Designing an antibody Fv against a phage head closure protein

An exposed beta sheet poses a mixed chemical problem. Its hydrophobic side chains lie among charged and polar ones, so a binder must cover the former without stranding the latter away from water or a hydrogen-bonding partner. Here the sheet and its neighboring loops belong to a phage head closure protein from Bacteroidaceae. All structures and outcomes below are computed, not measured, and real binding may differ.

Target sequence: MRAGDLNERVTFQKKTTEKSDFGGSSVTWVDDFSTNATVTFRNGQRLLDSKEIFNQYIFAFYIRIFHKVDESMRIIYDGKKYKILSIYKNKAIQAIEIIGELINE

Starting Fv: VH: QVQLQQPGAEVVKPGASVRLSCKASGYISSLVYTNWVKQRPGQGLEWIGNILPAFGLTNHNEKFKSKATLTADTSSSTAYMQLSSLTSDDSAVYYCARSSPRGYYFAYWGQGTTLTVSS VL: DVQMTQSPASLSVSVGETVTITCRASENVNKFLAWYQQKQGKSPQLLVYAASNLAAGVPSRFSGSGSGTQYSLKINSLQSEDFGSYYCQHFIIHPLTFGSGTKLEIK

Here is the predicted structure of the unmutated complex.
Amino acid sequence: MRAGDLNERVTFQKKTTEKSDFGGSSVTWVDDFSTNATVTFRNGQRLLDSKEIFNQYIFAFYIRIFHKVDESMRIIYDGKKYKILSIYKNKAIQAIEIIGELINE
Amino acid sequence: QVQLQQPGAEVVKPGASVRLSCKASGYISSLVYTNWVKQRPGQGLEWIGNILPAFGLTNHNEKFKSKATLTADTSSSTAYMQLSSLTSDDSAVYYCARSSPRGYYFAYWGQGTTLTVSS
Amino acid sequence: DVQMTQSPASLSVSVGETVTITCRASENVNKFLAWYQQKQGKSPQLLVYAASNLAAGVPSRFSGSGSGTQYSLKINSLQSEDFGSYYCQHFIIHPLTFGSGTKLEIK
């Protein structure tokens, strides 16, 4: 992967669990690291299932291979949140390839 | 719906080379990998390598690095695998398989090409 | 390279029985693991992806489970169309190694 191909900025977040004032637990997302990436669109299709419409937008994110990423993290890109579906280390291009699905709010 | 089309059979002589094809019909993205898999008669599956056409990127199982050359023609939606210096050990069924847009598992498989290397 | 150890190598079972097939990876594959079914003379077909998600059209009698290095495929109430070979495969780093396979035969 050439350095010039990493022209987008992404942030990886981790879950944290904190005890609330009411004795329960809450989940908070905190930034872990930010890095340059190549971001490519893979698939976008509206799906009708049980008379509901799903928007499924799938992107591939390419980052340098030295980062530590796992499936429990999420990606922030262009103000949007992405659930990590798959991670593949590609030694030939020295990159981690990550499939992310846009989280609809 | 994606379908992967492969020739059914190829018969070649030892020492020759052969180029196997895998043509996609329906929608296919140059941003997903095409994989190649070997299966000898009565044996399991061996991953040979893959290609990502958008970047001209290939990855190989080291066992097959000198045996197989992977290429693709995006204008015809066709991936190719050339096998060189053929021996009887190369007689097998060769599958192409494409990953899902949602991951790297092999969601779509061709029907396989049976390669017979005989004198 | 990540090695995939699959067991058993073969099973002889009757229709209606429950079968469990296991797959052990030599290192953590983080649930990036798939199961394939291959019927005699046919190409493999995806059954399970991401360790536990059923592919489209796969009957609910199939289930995948596991994490880390240990994964299982379970077939409840086996049907006659389920006989064939089953393979696991990981997708964390190349080479994308398959398990050695499990042949499921009619008793």

HC and LC mark the binder's heavy and light chains, each numbered sequentially rather than by an antibody convention. Initially, HC Y33 and HC Y104 pack against target Y88 and hydrogen-bond to target E97, HC R102 forms a salt bridge with target E101, and the light chain lies along target S86 to K91. Each candidate is built from the current lead and compared with it.

The first candidate combines HC P101I and HC Y104H in CDR-H3 with LC F91Y in CDR-L3. As far as predicted binding goes, the set is highly beneficial. The proline only grazed the target, whereas isoleucine packs against target N43, L47 and F54. Histidine keeps the tyrosine's contacts with target Y88 and E97 but gives up S86 and I99, and LC Y91 remains peripheral. The pose also shifts, and HC N59 gains a hydrogen bond to target N90. Better hydrophobic coverage may help, though no mutation can be credited alone. All three carry forward.

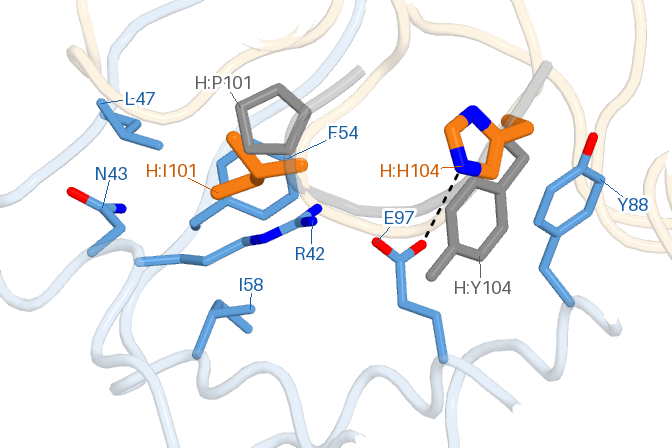
HC Y104H and HC P101I near target L47, F54, Y88 and E97, with old side chains gray, new ones orange and target residues blue. Dashes in these pictures mark polar contacts in a single prediction; the text counts only contacts that most of the models share.

Next come HC I28K, HC S100K and HC I101Y. Following these mutations, the Fv is predicted to bind far more weakly, with no reliable pose. The old isoleucines both touched target L47, and the serine hydrogen-bonded to target E52. Larger, more polar replacements may fit this patch poorly.

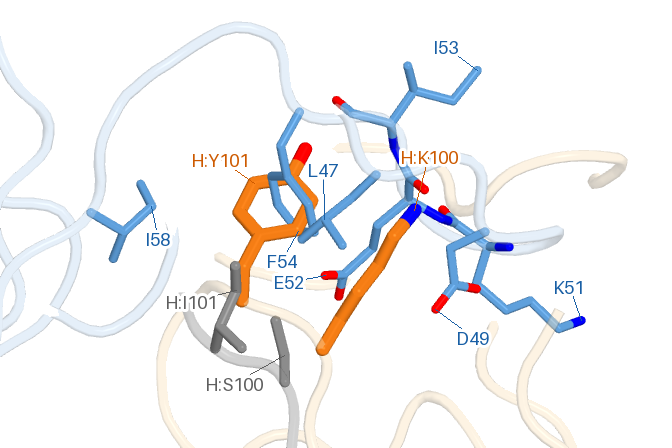
HC I101Y and HC S100K, overlaid on the earlier pose, near target L47, E52 and F54.

It would seem that HC R102G with LC H94P leaves predicted affinity much lower, and the complex is uncertain. Glycine removes the side chain that reached target F54, L85 and E101. Proline lacks an amide hydrogen, which could disrupt the backbone pairing of LC position 94 with target K89.

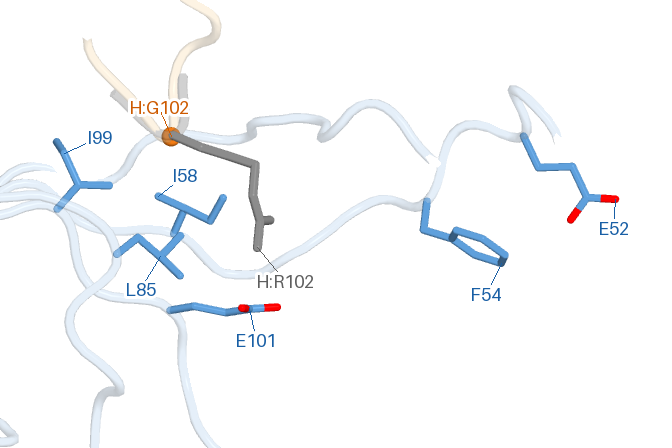
HC R102G near target F54, L85 and E101.

HC A107D, in CDR-H3, renders the binder no more or less sticky in the model. Alanine packed against target K51, but aspartate finds no stable partner, and other contacts are traded elsewhere. An opposite charge nearby does not guarantee a salt bridge. The current lead stands.

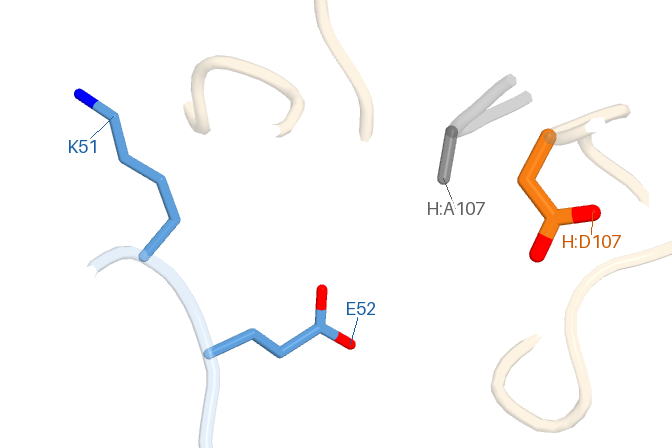
HC A107D beside target K51 and E52.

The takeaway for HC R98S with LC F32V is that predicted binding deteriorates sharply, leaving no dependable pose. The CDR-L1 phenylalanine covered target E71 and L85 through I87, perhaps beyond valine's reach. The arginine had no lasting target contact, though it may support the base of CDR-H3.

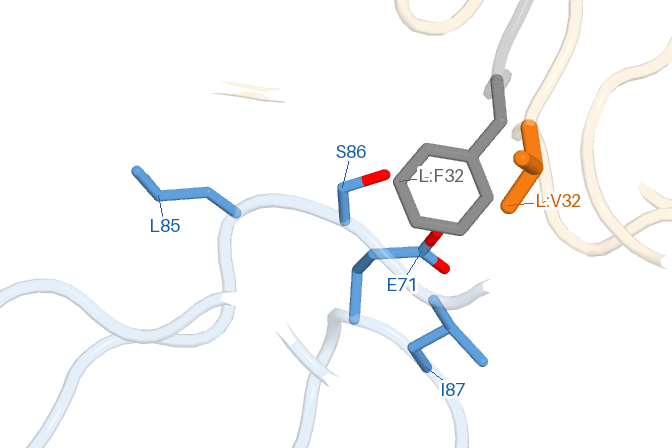
LC F32V near target E71, L85, S86 and I87.

Relative to the current lead, HC R102K is expected to bind about the same. Lysine keeps the packing on target L85 and the backbone hydrogen bond to S86, but loses F54 and the salt bridge to E101. That bridge thus appears dispensable, at least when a long, positive side chain remains. Arginine is retained.

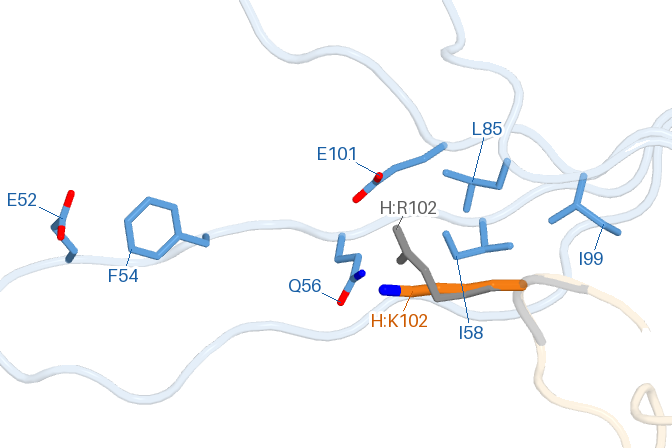
HC R102K near target F54, L85 and E101.

For predicted binding, the CDR-H1 pair HC I28D and HC Y33K is severely detrimental, and no convincing pose emerges. Aspartate puts charge where isoleucine met target L47. Lysine might complement target E97, but it cannot reproduce the rigid ring that positioned the tyrosine's hydrogen bond to that residue.

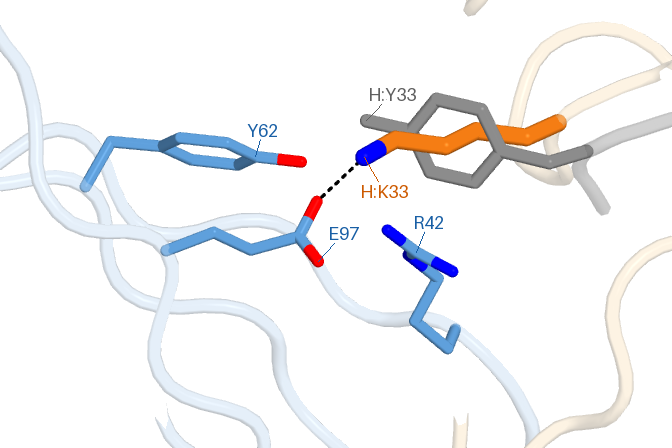
HC Y33K near target R42, Y62 and E97.

Following LC H94V, in CDR-L3, the Fv is predicted to bind more strongly. Valine preserves the packing on target Y88 and N90 and the backbone pairing with K89. The histidine's hydrogen bond to Y88 disappears, and HC N50 supplies one instead. A compact, beta-branched residue plausibly suits this strand-like contact. The candidate becomes the current lead.

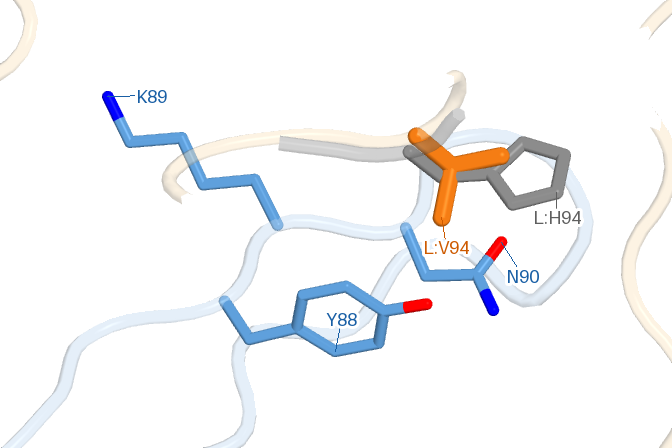
LC H94V beside target Y88, K89 and N90.

HC Y33N with HC H104Y appears to leave computed affinity far lower, without a trustworthy pose. In the current lead, both rings pack on target Y88 and hydrogen-bond to E97. Tyrosine at HC 104 was compatible with the starting interface, which casts suspicion on the shorter asparagine, but the effects are not separated.

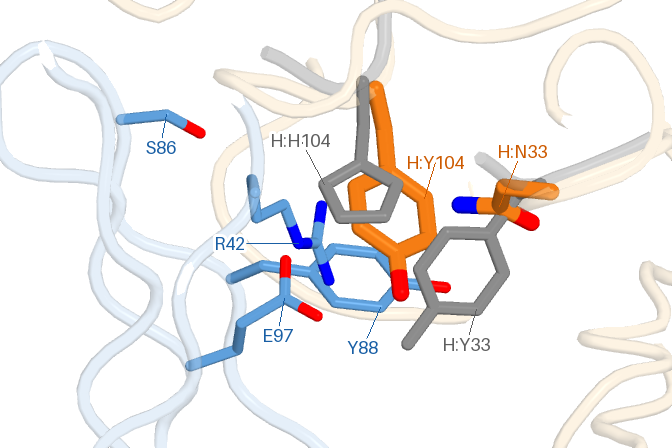
HC H104Y and HC Y33N, overlaid on the earlier pose, near target Y88 and E97.

HC H104P with LC I92V makes the modelled binder much less sticky. Proline still touches target Y88 but cannot hydrogen-bond to E97. Valine maintains the backbone pairing with target K89 while losing the packing on I87, and LC N30 loses its hydrogen bond to target E71. Both polar and hydrophobic losses may contribute.

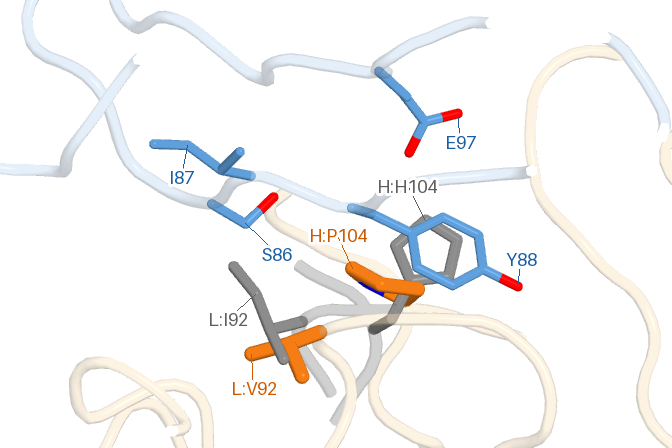
LC I92V and HC H104P near target I87, Y88 and E97.

For HC G103D, LC I92R and LC L96V, the prediction is that binding deteriorates greatly, and the pose is unresolved. Aspartate adds bulk and charge where glycine skimmed target S86. Arginine replaces a hydrophobic partner of target I87 close to the positive K89, and valine shortens a side chain that met Y88.

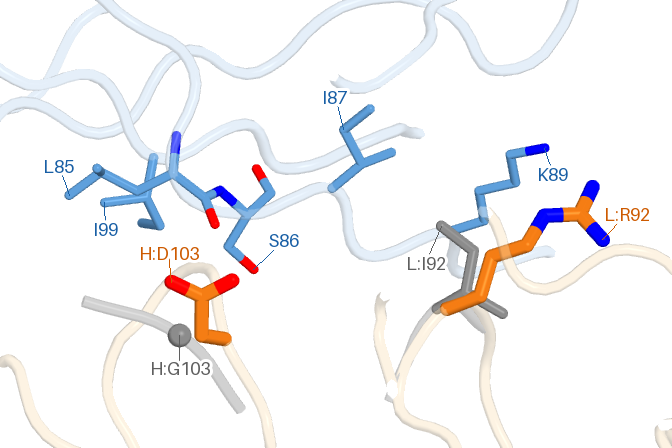
LC I92R and HC G103D, overlaid on the earlier pose, near target S86, I87 and K89.

Against the current lead, HC N59Q, HC R102W and LC L96N together probably bind worse, according to the model. Glutamine touches target N90 without the former hydrogen bond. Tryptophan packs on target I58 and L85 but forfeits the E101 salt bridge, while HC I101 loses contact with I58. The new asparagine adds a hydrogen bond to target Y88, yet the gains apparently fall short of the costs.

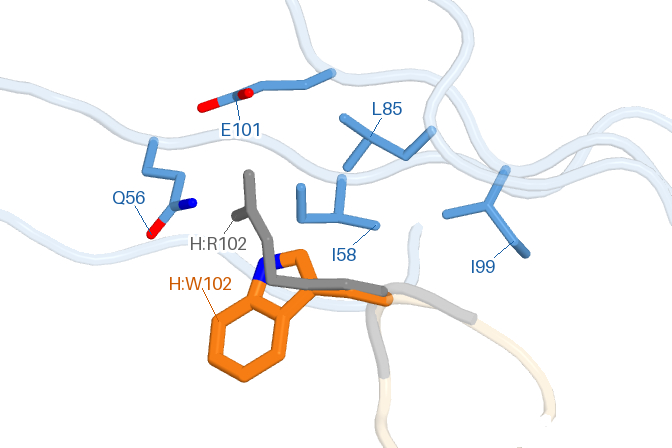
HC R102W near target I58, L85 and E101.

In terms of predicted binding, HC N59L with HC G103N is strongly detrimental. The Fv adopts a different pose, with the CDR-H2 leucine against target Y88 in place of the hydrogen bond to N90. The asparagine at HC 103 makes no consistent contact, and the loop may need glycine's small size or flexibility.

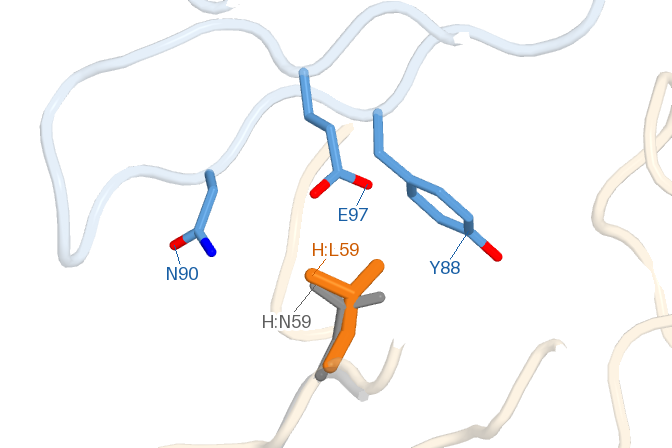
HC N59L near target Y88, N90 and E97, with the old binder overlaid on the new pose.

After LC N30Y, in CDR-L1, the Fv is expected to bind about as strongly as before. Asparagine hydrogen-bonded to target E71, whereas tyrosine packs against D70 and E71. This acidic loop seems to accept either arrangement, and asparagine stays.

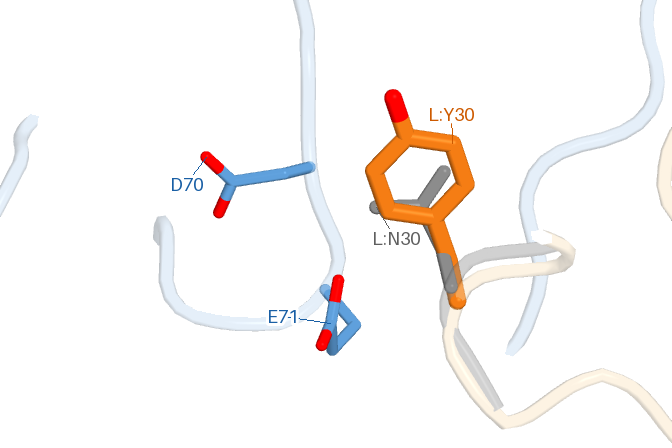
LC N30Y beside target D70 and E71.

HC N59D, HC R102H and LC I93L would seem to leave predicted affinity much lower. Aspartate only brushes target N90, losing the hydrogen bond. Histidine gains a hydrogen bond to target Q56 and packing on I58, but drops the E101 salt bridge. Leucine meets target K89 as isoleucine did, so the heavy chain mutations are likelier causes.

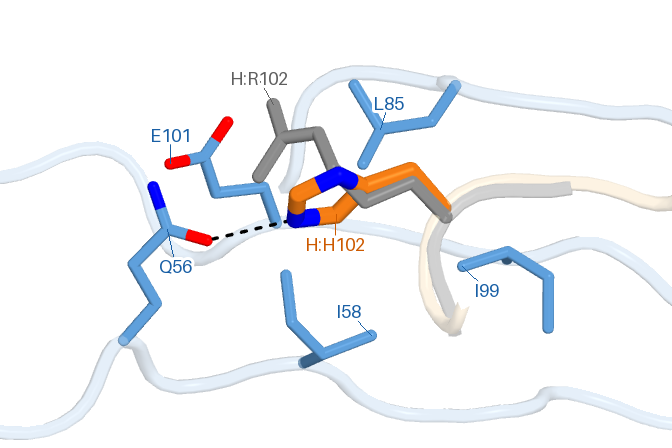
HC R102H near target Q56, I58, L85 and E101.

HC R102Y with HC G103R renders the binder far less sticky in the prediction, with no credible pose. The loop keeps an arginine, but one position along from where it reached target L85 and E101. Replacing glycine with so large a residue may crowd target S86 or distort the loop.

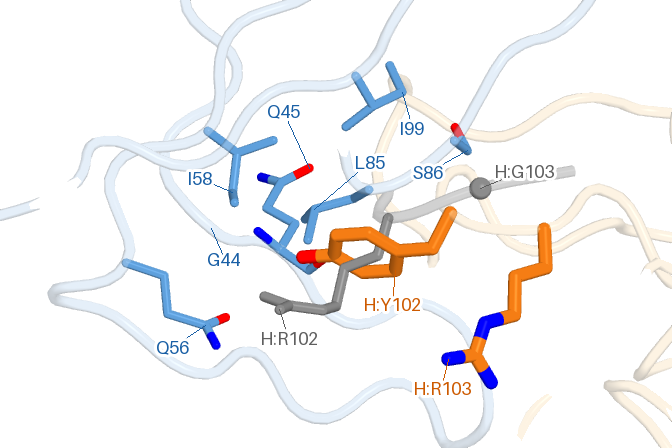
HC R102Y and HC G103R near target I58, L85 and S86.

The result for HC H104P, LC Y91F and LC I92V is that modelled binding deteriorates steeply, and no firm pose is found. The proline and valine repeat a pair that previously lost contacts with target E97 and I87. Removing the hydroxyl from LC Y91, which only grazed the target, does not rescue them.

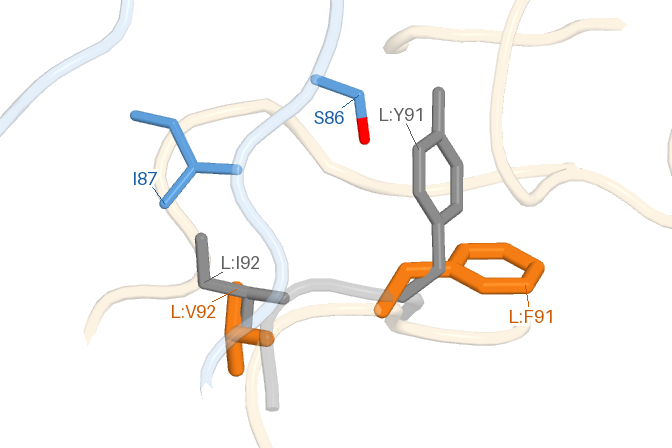
LC I92V and LC Y91F, overlaid on the earlier pose, near target S86 and I87.

Compared with the current lead, HC L57F with LC F32M is predicted to bind better. The CDR-H2 phenylalanine packs on target I93 as leucine did. Methionine keeps target S86 and I87 while releasing E71 and L85. Meanwhile HC H104 gains backbone and side-chain hydrogen bonds to target S86 and packs on E97. Flexible methionine may let the neighboring loop settle, though neither mutation is tested alone. Both carry forward.

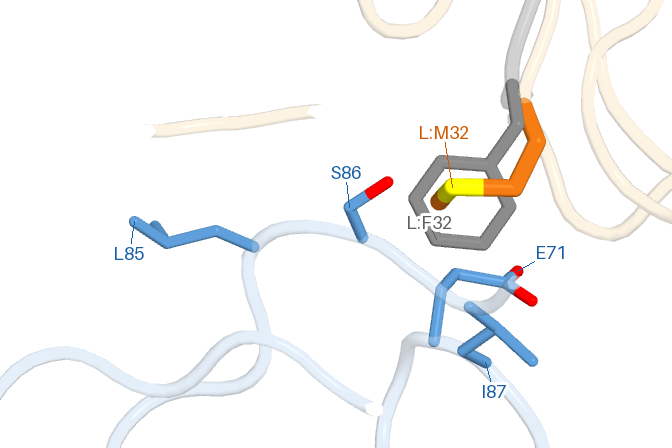
LC F32M near target E71, L85, S86 and I87.

This candidate is the best overall and is predicted to bind far better than the starting Fv. It carries HC L57F, P101I and Y104H, together with LC F32M, F91Y and H94V.

Final Fv: VH: QVQLQQPGAEVVKPGASVRLSCKASGYISSLVYTNWVKQRPGQGLEWIGNILPAFGFTNHNEKFKSKATLTADTSSSTAYMQLSSLTSDDSAVYYCARSSIRGHYFAYWGQGTTLTVSS VL: DVQMTQSPASLSVSVGETVTITCRASENVNKMLAWYQQKQGKSPQLLVYAASNLAAGVPSRFSGSGSGTQYSLKINSLQSEDFGSYYCQHYIIVPLTFGSGTKLEIK

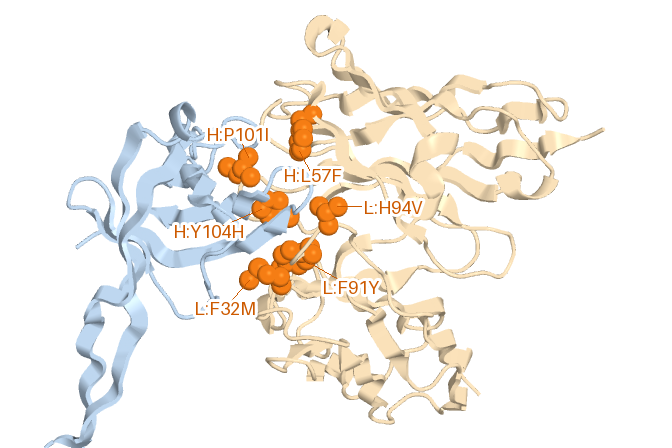
The final complex, with the target pale blue, the binder pale orange and the mutated side chains as orange spheres.

The predictions favor a binder centered on target L85 through N90 and the adjacent E97. Rings that can donate hydrogen bonds, HC Y33 and HC H104, cover target Y88 and engage E97, while HC N50 and HC N59 offer neutral polar partners to target Y88 and N90. LC I92 and LC V94 pair their backbones with target K89 and pack on either side of it. Hydrophobic side chains at LC 32, LC 96 and HC 57 suit target I87, Y88 and I93, respectively. HC 102 appears to prefer a long, positive residue over target L85, with or without a salt bridge. HC I101 arrives with the largest predicted gain but is not a firm contact in the final model.

The predictions disfavor replacing HC G103 or HC N59, putting proline at HC 104 or LC 94, shortening the side chains around target I87 and Y88, and adding charge at hydrophobic contacts. These cautions come from combined mutations, so they remain inferences. HC 107 and LC 30 each tolerate the substitution tried, with no predicted gain.